# Mutating a minibinder against archease

The target was archease from Candidatus Woesearchaeota archaeon: MEKYRFFEHTADMKFQAYGKSLEEAFSNAALALTDVIVEVKEVEQIIKKEIIIESEDKKALLYDFLEKFLYFMDAEHFVISKIISLNIEKGKKFRLTANVSGNVGLDKYSFKRHVKAVTYNDMIIDEKPENVMIQVVLDL

The starting minibinder was: MSYIERALDEIYARILELDPEPAEVHRKIVALGRKEGNMELALEAAESLLKRVEGKAEYRRARRQ

Modelled complex:
Amino acid sequence: MEKYRFFEHTADMKFQAYGKSLEEAFSNAALALTDVIVEVKEVEQIIKKEIIIESEDKKALLYDFLEKFLYFMDAEHFVISKIISLNIEKGKKFRLTANVSGNVGLDKYSFKRHVKAVTYNDMIIDEKPENVMIQVVLDL
Amino acid sequence: MSYIERALDEIYARILELDPEPAEVHRKIVALGRKEGNMELALEAAESLLKRVEGKAEYRRARRQ
């Protein structure tokens, strides 16, 4: 006779993003993150922003890049609609330069979920020729 | 509204101990909350920021060993 049962409950969201390049996969990861928060397809392209990030490894670069969008939402109510361009260069550190478009609108777009953090837990960057996969776990 | 303000101050102090760069982000979050009269949202955002600062600091420490 069963006395009790546990069910797996997580306040986490796991997604995978894909691309033919690291840049494309990073771009799609940013769109996935935004789509957790709002309906990304409904976001208007009104405001442009430039993002410049340097990090010591690719996972840190991904974390810092995705965190930038949480900052935009929390500090400015800005959400992206599109990644216009994104470039990753390897020098002494990895350097990411992106141009994005989106809009400001706390009440303009239907809020879906709050994302507390990007995490390093189970983060994967799998780079195969023409088949890059990124896996990220979000804390909700 | 002293309990939210005290919580925000505690979060700010903890962020400064870990990484002074995100401290400006915390100030922007608080300023936006005051401007909009929504300090509960500001506290939520600040708590989320602290969690990210903590996770980043732990990752950097582990990697540099």
């Amino acid at each position: 006779m069963e006395k009790y049962r546990f069910f797996e409950h997580t306040a986490d969201m796991k997604f995978q993003a894909y691309g033919k390049s690291l840049e494309e996969a990073f771009s799609n990861a940013a769109l996935a993150l935004t789509d957790v928060i709002v309906e990304v397809k409904e976001v208007e392209q009104i405001i442009k922003k430039e993002i410049i990030i340097e990090s010591e490894d690719k996972k840190a670069l991904l974390y810092d890049f995705l965190e930038k969008f949480l900052y935009f939402m929390d500090a400015e109510h800005f959400v992206i609609s599109k990644i216009i361009s994104l470039n990753i260069e390897k020098g002494k550190k990895f350097r990411l330069t992106a141009n994005v478009s989106g809009n400001v609108g706390l009440d303009k777009y239907s809020f879906k979920r709050h994302v507390k953090a990007v995490t390093y837990n189970d983060m994967i960057i799998d780079e195969k020729p023409e088949n890059v996969m990124i896996q990220v776990v979000l804390d909700l | 509204m002293s309990y939210i303000e005290r919580a925000l101050d505690e979060i700010y102090a903890r962020i400064l101990e870990l990484d002074p760069e995100p401290a400006e982000v915390h100030r922007k979050i608080v300023a936006l909350g005051r401007k909009e009269g929504n300090m509960e949202l500001a506290l939520e955002a600040a708590e989320s920021l602290l969690k990210r600062v903590e996770g980043k600091a732990e990752y950097r420490r582990a990697r540099r060993q």

All structures and effects on binding here were computed rather than measured, and may be mistaken.

1. Pro22 to Lys with Ser48 to Asn was predicted to boost binding greatly. In the binder's second helix, Lys22 only grazed target Glu67, where proline had made no lasting contact. In the third helix, Asn48 kept serine's hydrogen bond to target His114 and its packing against Lys116. Such similar contacts left the gain unexplained. This mutant became the parent.

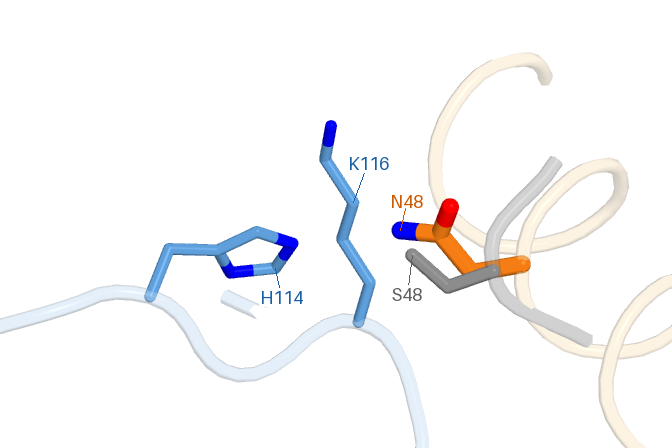
Ser48 to Asn beside target His114 and Lys116, with the old side chain gray, the new one orange and target residues blue. Only one of the repeated predictions is pictured each time, with dashes for its possible hydrogen bonds; a bond that most other predictions lack is treated as absent in the text.

2. Lys28 to Met with Asn48 to Gln was computed to be highly unfavorable, and the parent was retained. Lys28, in the second helix, had only brushed target Ala75 and Glu76, while Asn48 had hydrogen-bonded to target His114. The mutant could not be placed reliably, so its contacts were unknown.

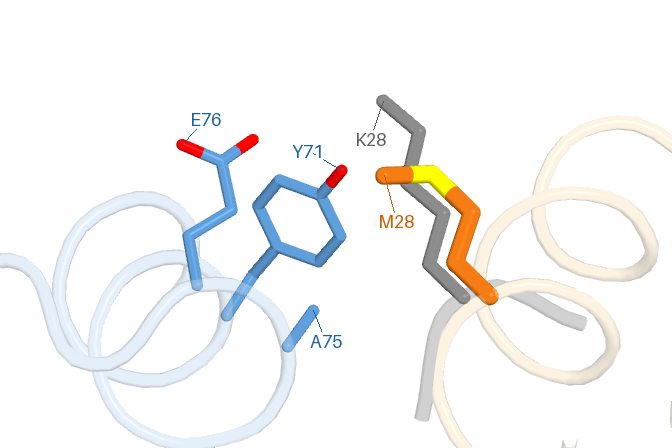
Lys28 to Met near target Tyr71, Ala75 and Glu76.

3. Leu49 to Val with Lys51 to Arg left predicted binding about the same and was not kept. Neither side chain at third-helix position 49 steadily touched the target. Arg51 preserved the salt bridge to target Asp139 and added packing against Lys116 and Ala117, but bringing its positive charge near that lysine may have offset any benefit.

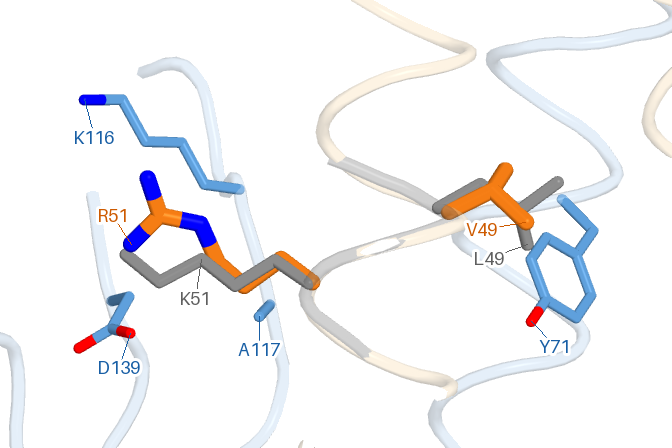
Lys51 to Arg and Leu49 to Val, with target Tyr71, Lys116, Ala117 and Asp139.

4. Leu32 to Gln with Arg60 to Tyr sharply diminished predicted binding. From the second helix, Leu32 had rested against target Ala75 and His77, which the polar glutamine hardly reached. Late in the third helix, Tyr60 replaced a salt bridge to target Glu56 with packing, and binder Arg63 stopped packing against target Asp57. Either mutation could have been responsible.

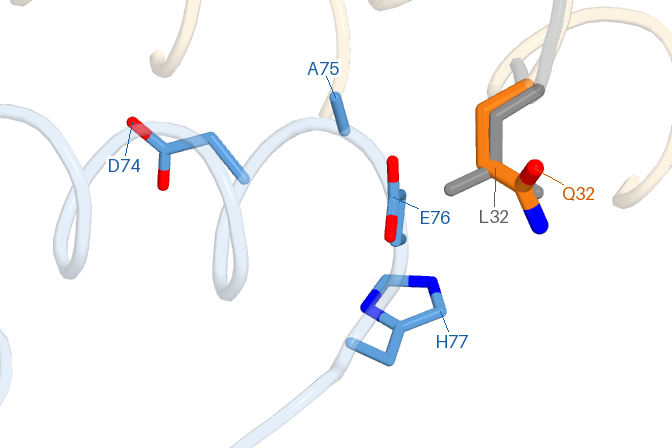
Leu32 to Gln near target Ala75 and His77.

5. Glu36 to Ser with Lys56 to Tyr was computed to be very unfavorable. In the parent, Glu36 of the second helix packed against and hydrogen-bonded to target His77, and Lys56 of the third paired with target Asp64. Serine's short reach and tyrosine's lack of charge were plausible causes, but no dependable model of the complex emerged.

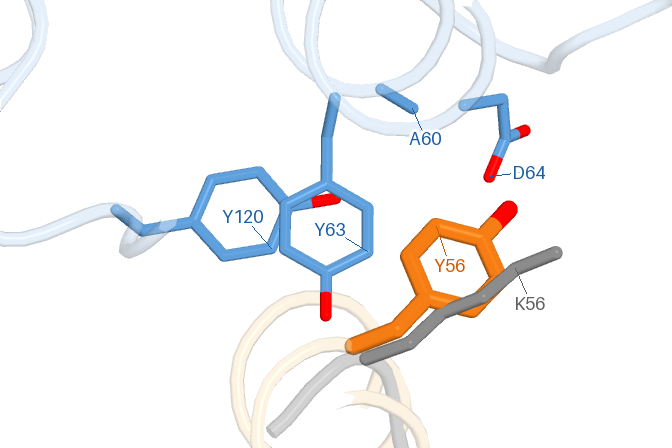
Lys56 to Tyr near target Ala60, Tyr63, Asp64 and Tyr120.

6. Asn48 to Arg with Arg60 to Glu was predicted to diminish binding. Arg48 traded the hydrogen bond to target His114 for a salt bridge to Asp74. Glu60 lost the pairing with target Glu56, whose charge it now shared, and binder Tyr59 and Arg63 no longer packed against target Asp57. New contacts from binder Leu41 and Lys56 to target Leu106 and Tyr63, respectively, apparently did not compensate.

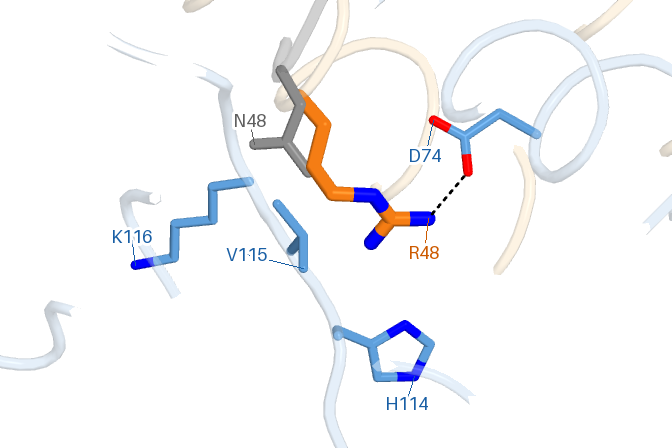
Asn48 to Arg with target Asp74, His114 and Lys116.

7. Glu36 to Leu with Arg60 to Lys brought a large drop in predicted binding. Leu36, whose side chain cannot hydrogen-bond, barely met target His77. Lys60 stayed positive yet failed to hold arginine's salt bridge to target Glu56, perhaps because it is shorter.

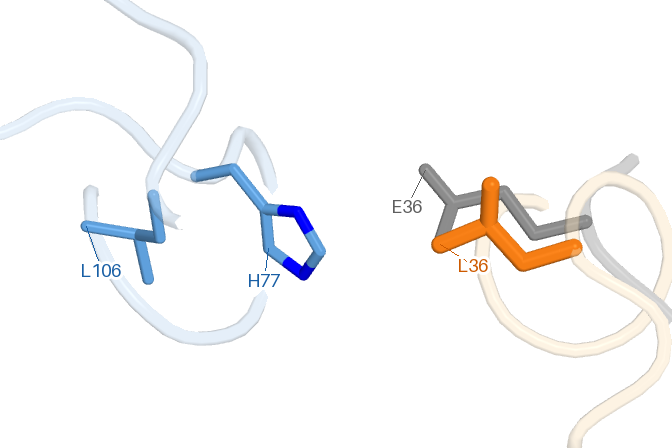
Glu36 to Leu beside target His77 and Leu106.

8. Lys28 to Leu with Leu32 to His was computed to be strongly unfavorable. The mutant had no trustworthy placement on the target. Since Leu32 had packed against target Ala75 and His77 while Lys28 was peripheral, the histidine was a reasonable suspect, though it was not tested alone.

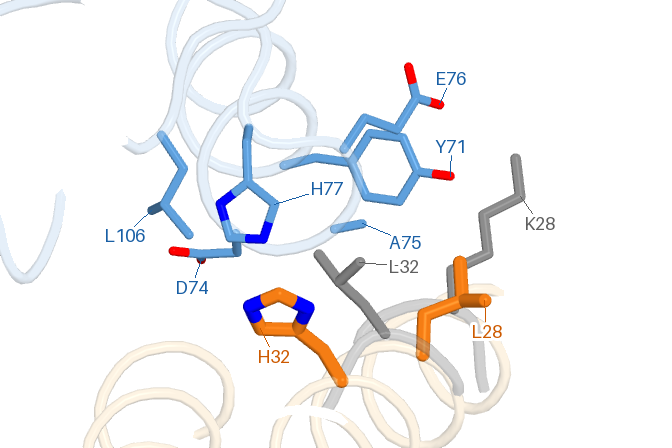
Leu32 to His and Lys28 to Leu near target Tyr71, Ala75, Glu76 and His77.

9. Ile29 to Ala with Lys51 to Tyr was predicted to diminish binding greatly. Trimming Ile29 in the second helix removed most of its packing against target Asp74 and Ala75. Tyr51 lay against target Lys116 and Ala117 but offered Asp139 a hydrogen bond in place of a salt bridge. The binder also lost Glu36's packing against target His77, Arg52's salt bridge to target Glu67 and Tyr59's hydrogen bond to target Asp57, suggesting a general loosening.

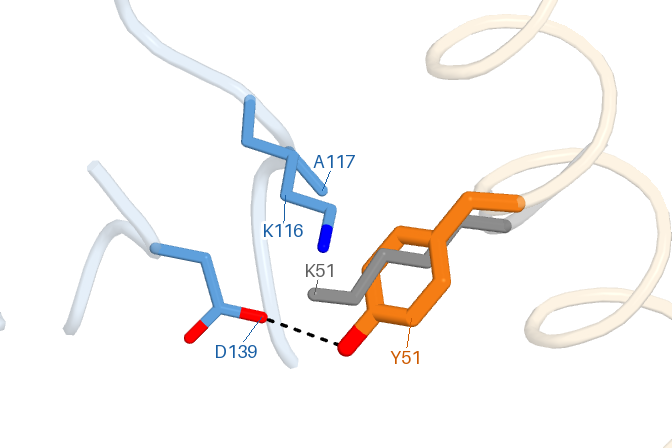
Lys51 to Tyr with target Lys116, Ala117 and Asp139.

10. For Leu32 to Glu with Arg60 to Glu, the computed effect was very unfavorable. Glu32 only skimmed target Ala75 and His77, and Glu60 gave up the bridge to target Glu56, although binder Lys56 gained packing against target Tyr63. Both new carboxylates lay near acidic stretches of the target, so repulsion may have contributed.

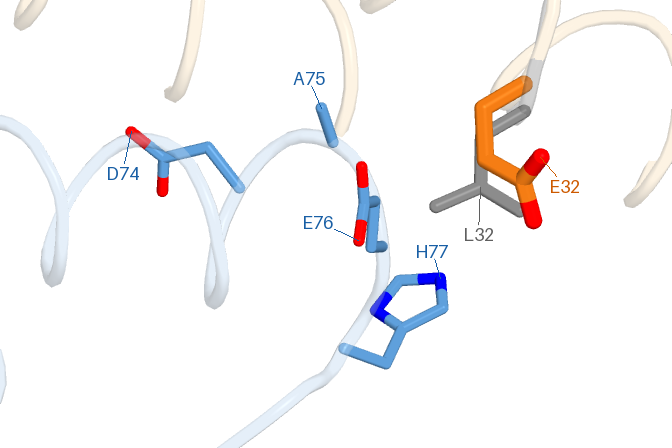
Leu32 to Glu beside target Asp74, Ala75, Glu76 and His77.

11. Glu36 to Gln with Arg52 to Phe steeply diminished predicted binding, and no reliable bound structure was obtained. From the third helix, Arg52 had packed against target Glu67, Leu70 and Ala117, formed a salt bridge to Glu67, and hydrogen-bonded to the backbone of Lys116; its own backbone bonded to target Tyr63. Phenylalanine presumably could not sustain that network, though altering Glu36's bond to target His77 may also have mattered.

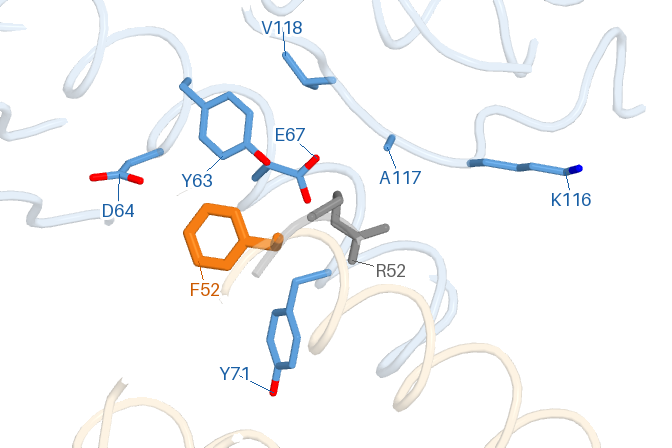
Arg52 to Phe among target Tyr63, Glu67, Lys116 and Ala117.

12. Ile29 to Leu with Leu32 to Phe was computed to be roughly neutral, so the parent stood. Leu29 still packed against target Asp74 and Ala75, and Phe32 covered target Ala75 and His77 while extending to Glu76. This patch seemed to accept different hydrophobic shapes as long as the packing survived.

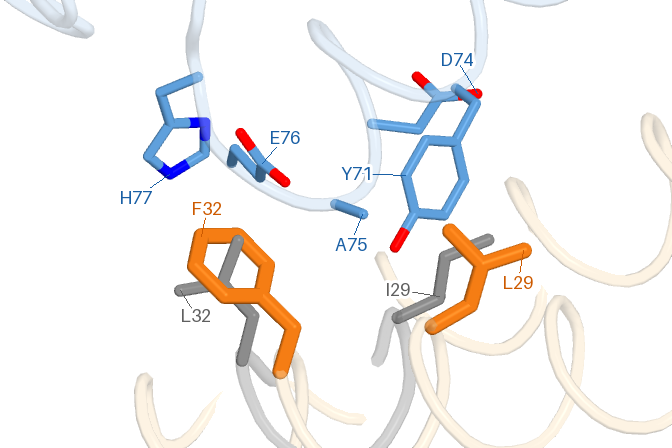
Leu32 to Phe and Ile29 to Leu with target Asp74, Ala75, Glu76 and His77.

13. Tyr59 to Trp with Arg60 to Lys was predicted to diminish binding severely. Trp59 stayed against target Tyr120 but lost tyrosine's packing and hydrogen bond with target Asp57, plausibly for want of the hydroxyl. Lys60 again missed target Glu56. Binder Arg63 also lost its packing against target Asp57, while binder Lys56 settled against target Tyr63.

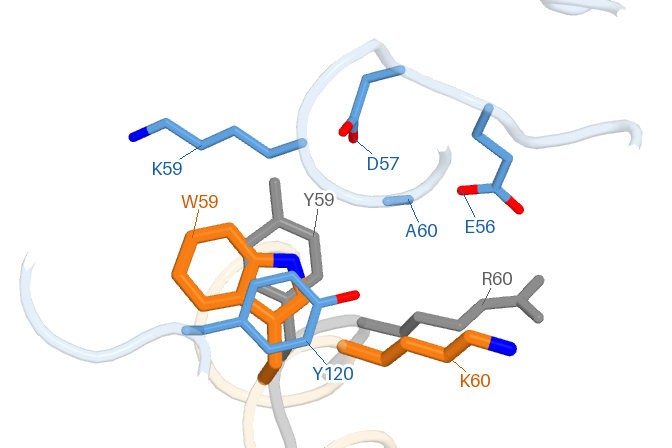
Tyr59 to Trp and Arg60 to Lys near target Glu56, Asp57 and Tyr120.

14. Glu36 to Leu with Arg60 to Phe was computed to be unfavorable. Leu36 again lost the hydrogen bond to target His77, and Phe60 exchanged the salt bridge for packing against target Glu56 and Ala60. The penalty was smaller than in mutant 7, which differed only in having Lys60, so the ring's packing probably recovered something.

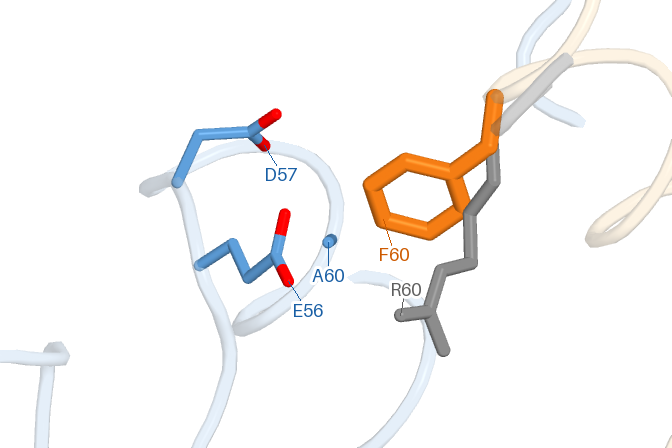
Arg60 to Phe beside target Glu56, Asp57 and Ala60.

15. Leu49 to Ile with Gly55 to Trp greatly diminished predicted binding. Position 49 still had no steady partner. Gly55, in the third helix, had scarcely touched target Tyr63 and Tyr120; tryptophan spread over target Thr119, Tyr120 and Asn121, while binder Tyr59 lost its packing against target Asp57. The indole may have been too bulky to let the helix sit as before.

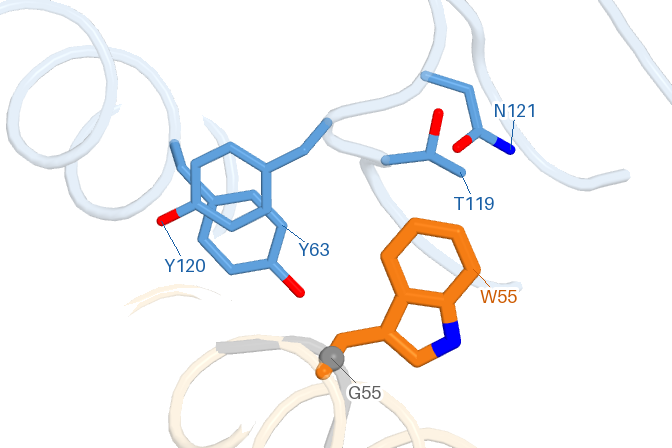
Gly55 to Trp with target Tyr63, Thr119, Tyr120 and Asn121.

16. Ala45 to Leu with Gly55 to Ile was predicted to boost binding greatly. Leu45, in the third helix, packed against target Asp74 as alanine had. Ile55 engaged both target Tyr63 and Tyr120, apparently filling the space glycine had left beside the rings. That was an attractive explanation, although the larger Leu45 may have shared the credit. Both mutations were carried into the new parent.

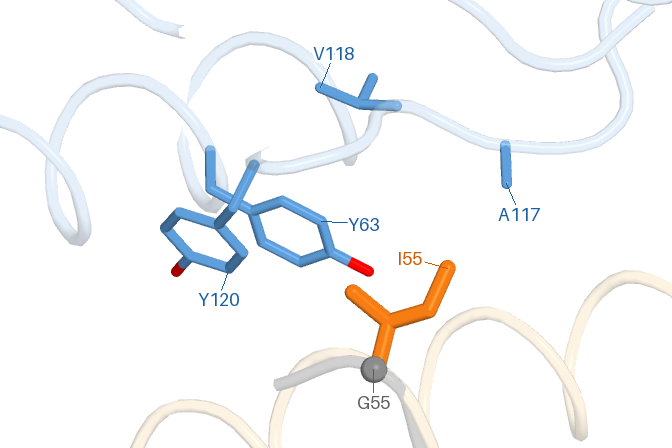
Gly55 to Ile beside target Tyr63 and Tyr120.

17. Asn48 to His with Ile55 to Ala was computed to be highly unfavorable against the new parent. His48 preserved the hydrogen bond to target His114 and the packing against Lys116, whereas Ala55 hardly reached target Tyr63 and Tyr120. The lost hydrophobic packing was therefore the likelier cause.

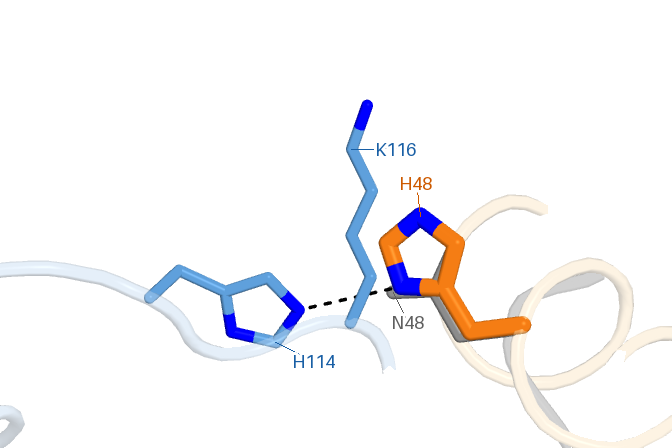
Asn48 to His with target His114 and Lys116.

18. Glu36 to Asp with Arg60 to Asp made little difference to predicted binding and was not adopted. The shorter Asp36 lost its packing against target His77 but kept the hydrogen bond. Asp60 abandoned target Glu56, while binder Arg63 gained packing there and binder Lys28 against target Ala75. The Arg60 salt bridge thus looked dispensable, at least in this parent.

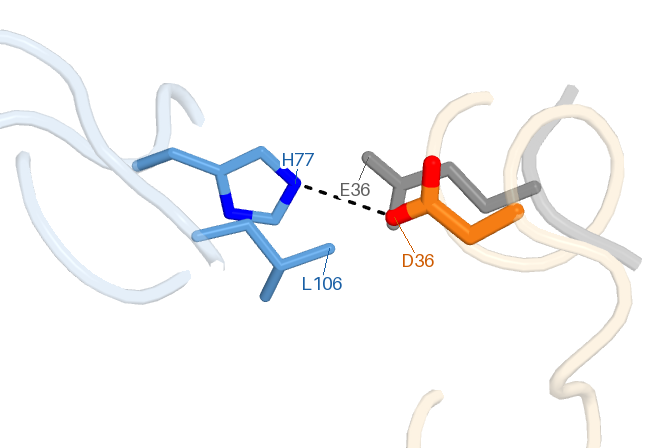
Glu36 to Asp near target His77 and Leu106.

19. Glu36 to Ala with Arg52 to Lys was predicted to diminish binding sharply. Ala36 let go of target His77. Lys52 kept arginine's hydrogen bonds and packing, even adding target Tyr71, but lost the salt bridges this parent made to target Glu67 and Asp74, which a broad guanidinium group probably spans better. Fresh packing of binder Lys28 and Tyr59 against target Ala75 and Ala60, respectively, did not make up the difference.

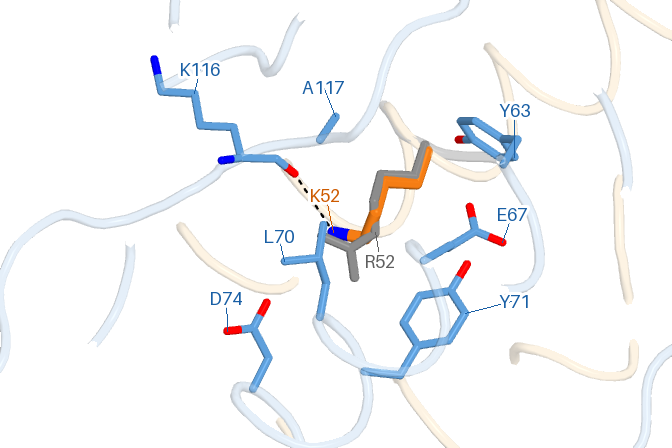
Arg52 to Lys among target Glu67, Leu70, Tyr71 and Asp74.

The best design was mutant 16, carrying Pro22 to Lys, Ala45 to Leu, Ser48 to Asn and Gly55 to Ile. It had a confidently modelled interface and was predicted to bind far better than the starting design.

Its sequence was: MSYIERALDEIYARILELDPEKAEVHRKIVALGRKEGNMELALELAENLLKRVEIKAEYRRARRQ

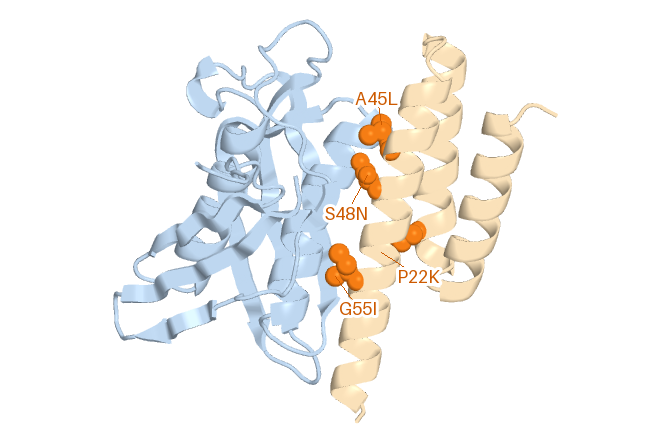
The final complex, with the target pale blue, the binder pale orange and side chains that differ from the start as orange spheres.

On the binder's second helix, the predictions favored hydrophobic side chains at 25, 29 and 32, covering target Tyr71, Asp74, Ala75 and His77, and a carboxylate at 36 to hydrogen-bond with that histidine. On the third helix, they favored Leu45 against target Asp74, Asn48 bonded to target His114, a positive residue at 51 for target Asp139, and Arg52 bridging target Glu67 and Asp74. A medium-sized aliphatic residue at 55 suited target Tyr63 and Tyr120. Binder Lys56, Tyr59, Arg60 and Arg63 completed the interface against the target's acidic Asp64, Asp57 and Glu56, though Arg60 appeared replaceable.

Because mutations came in pairs, these individual preferences remained inferences. The predictions argued against polar residues at binder position 32, alanine at 29, very small or very bulky residues at 55, removing the charge at 36, 51 or 56, and replacing Arg52 or Tyr59 even with close relatives.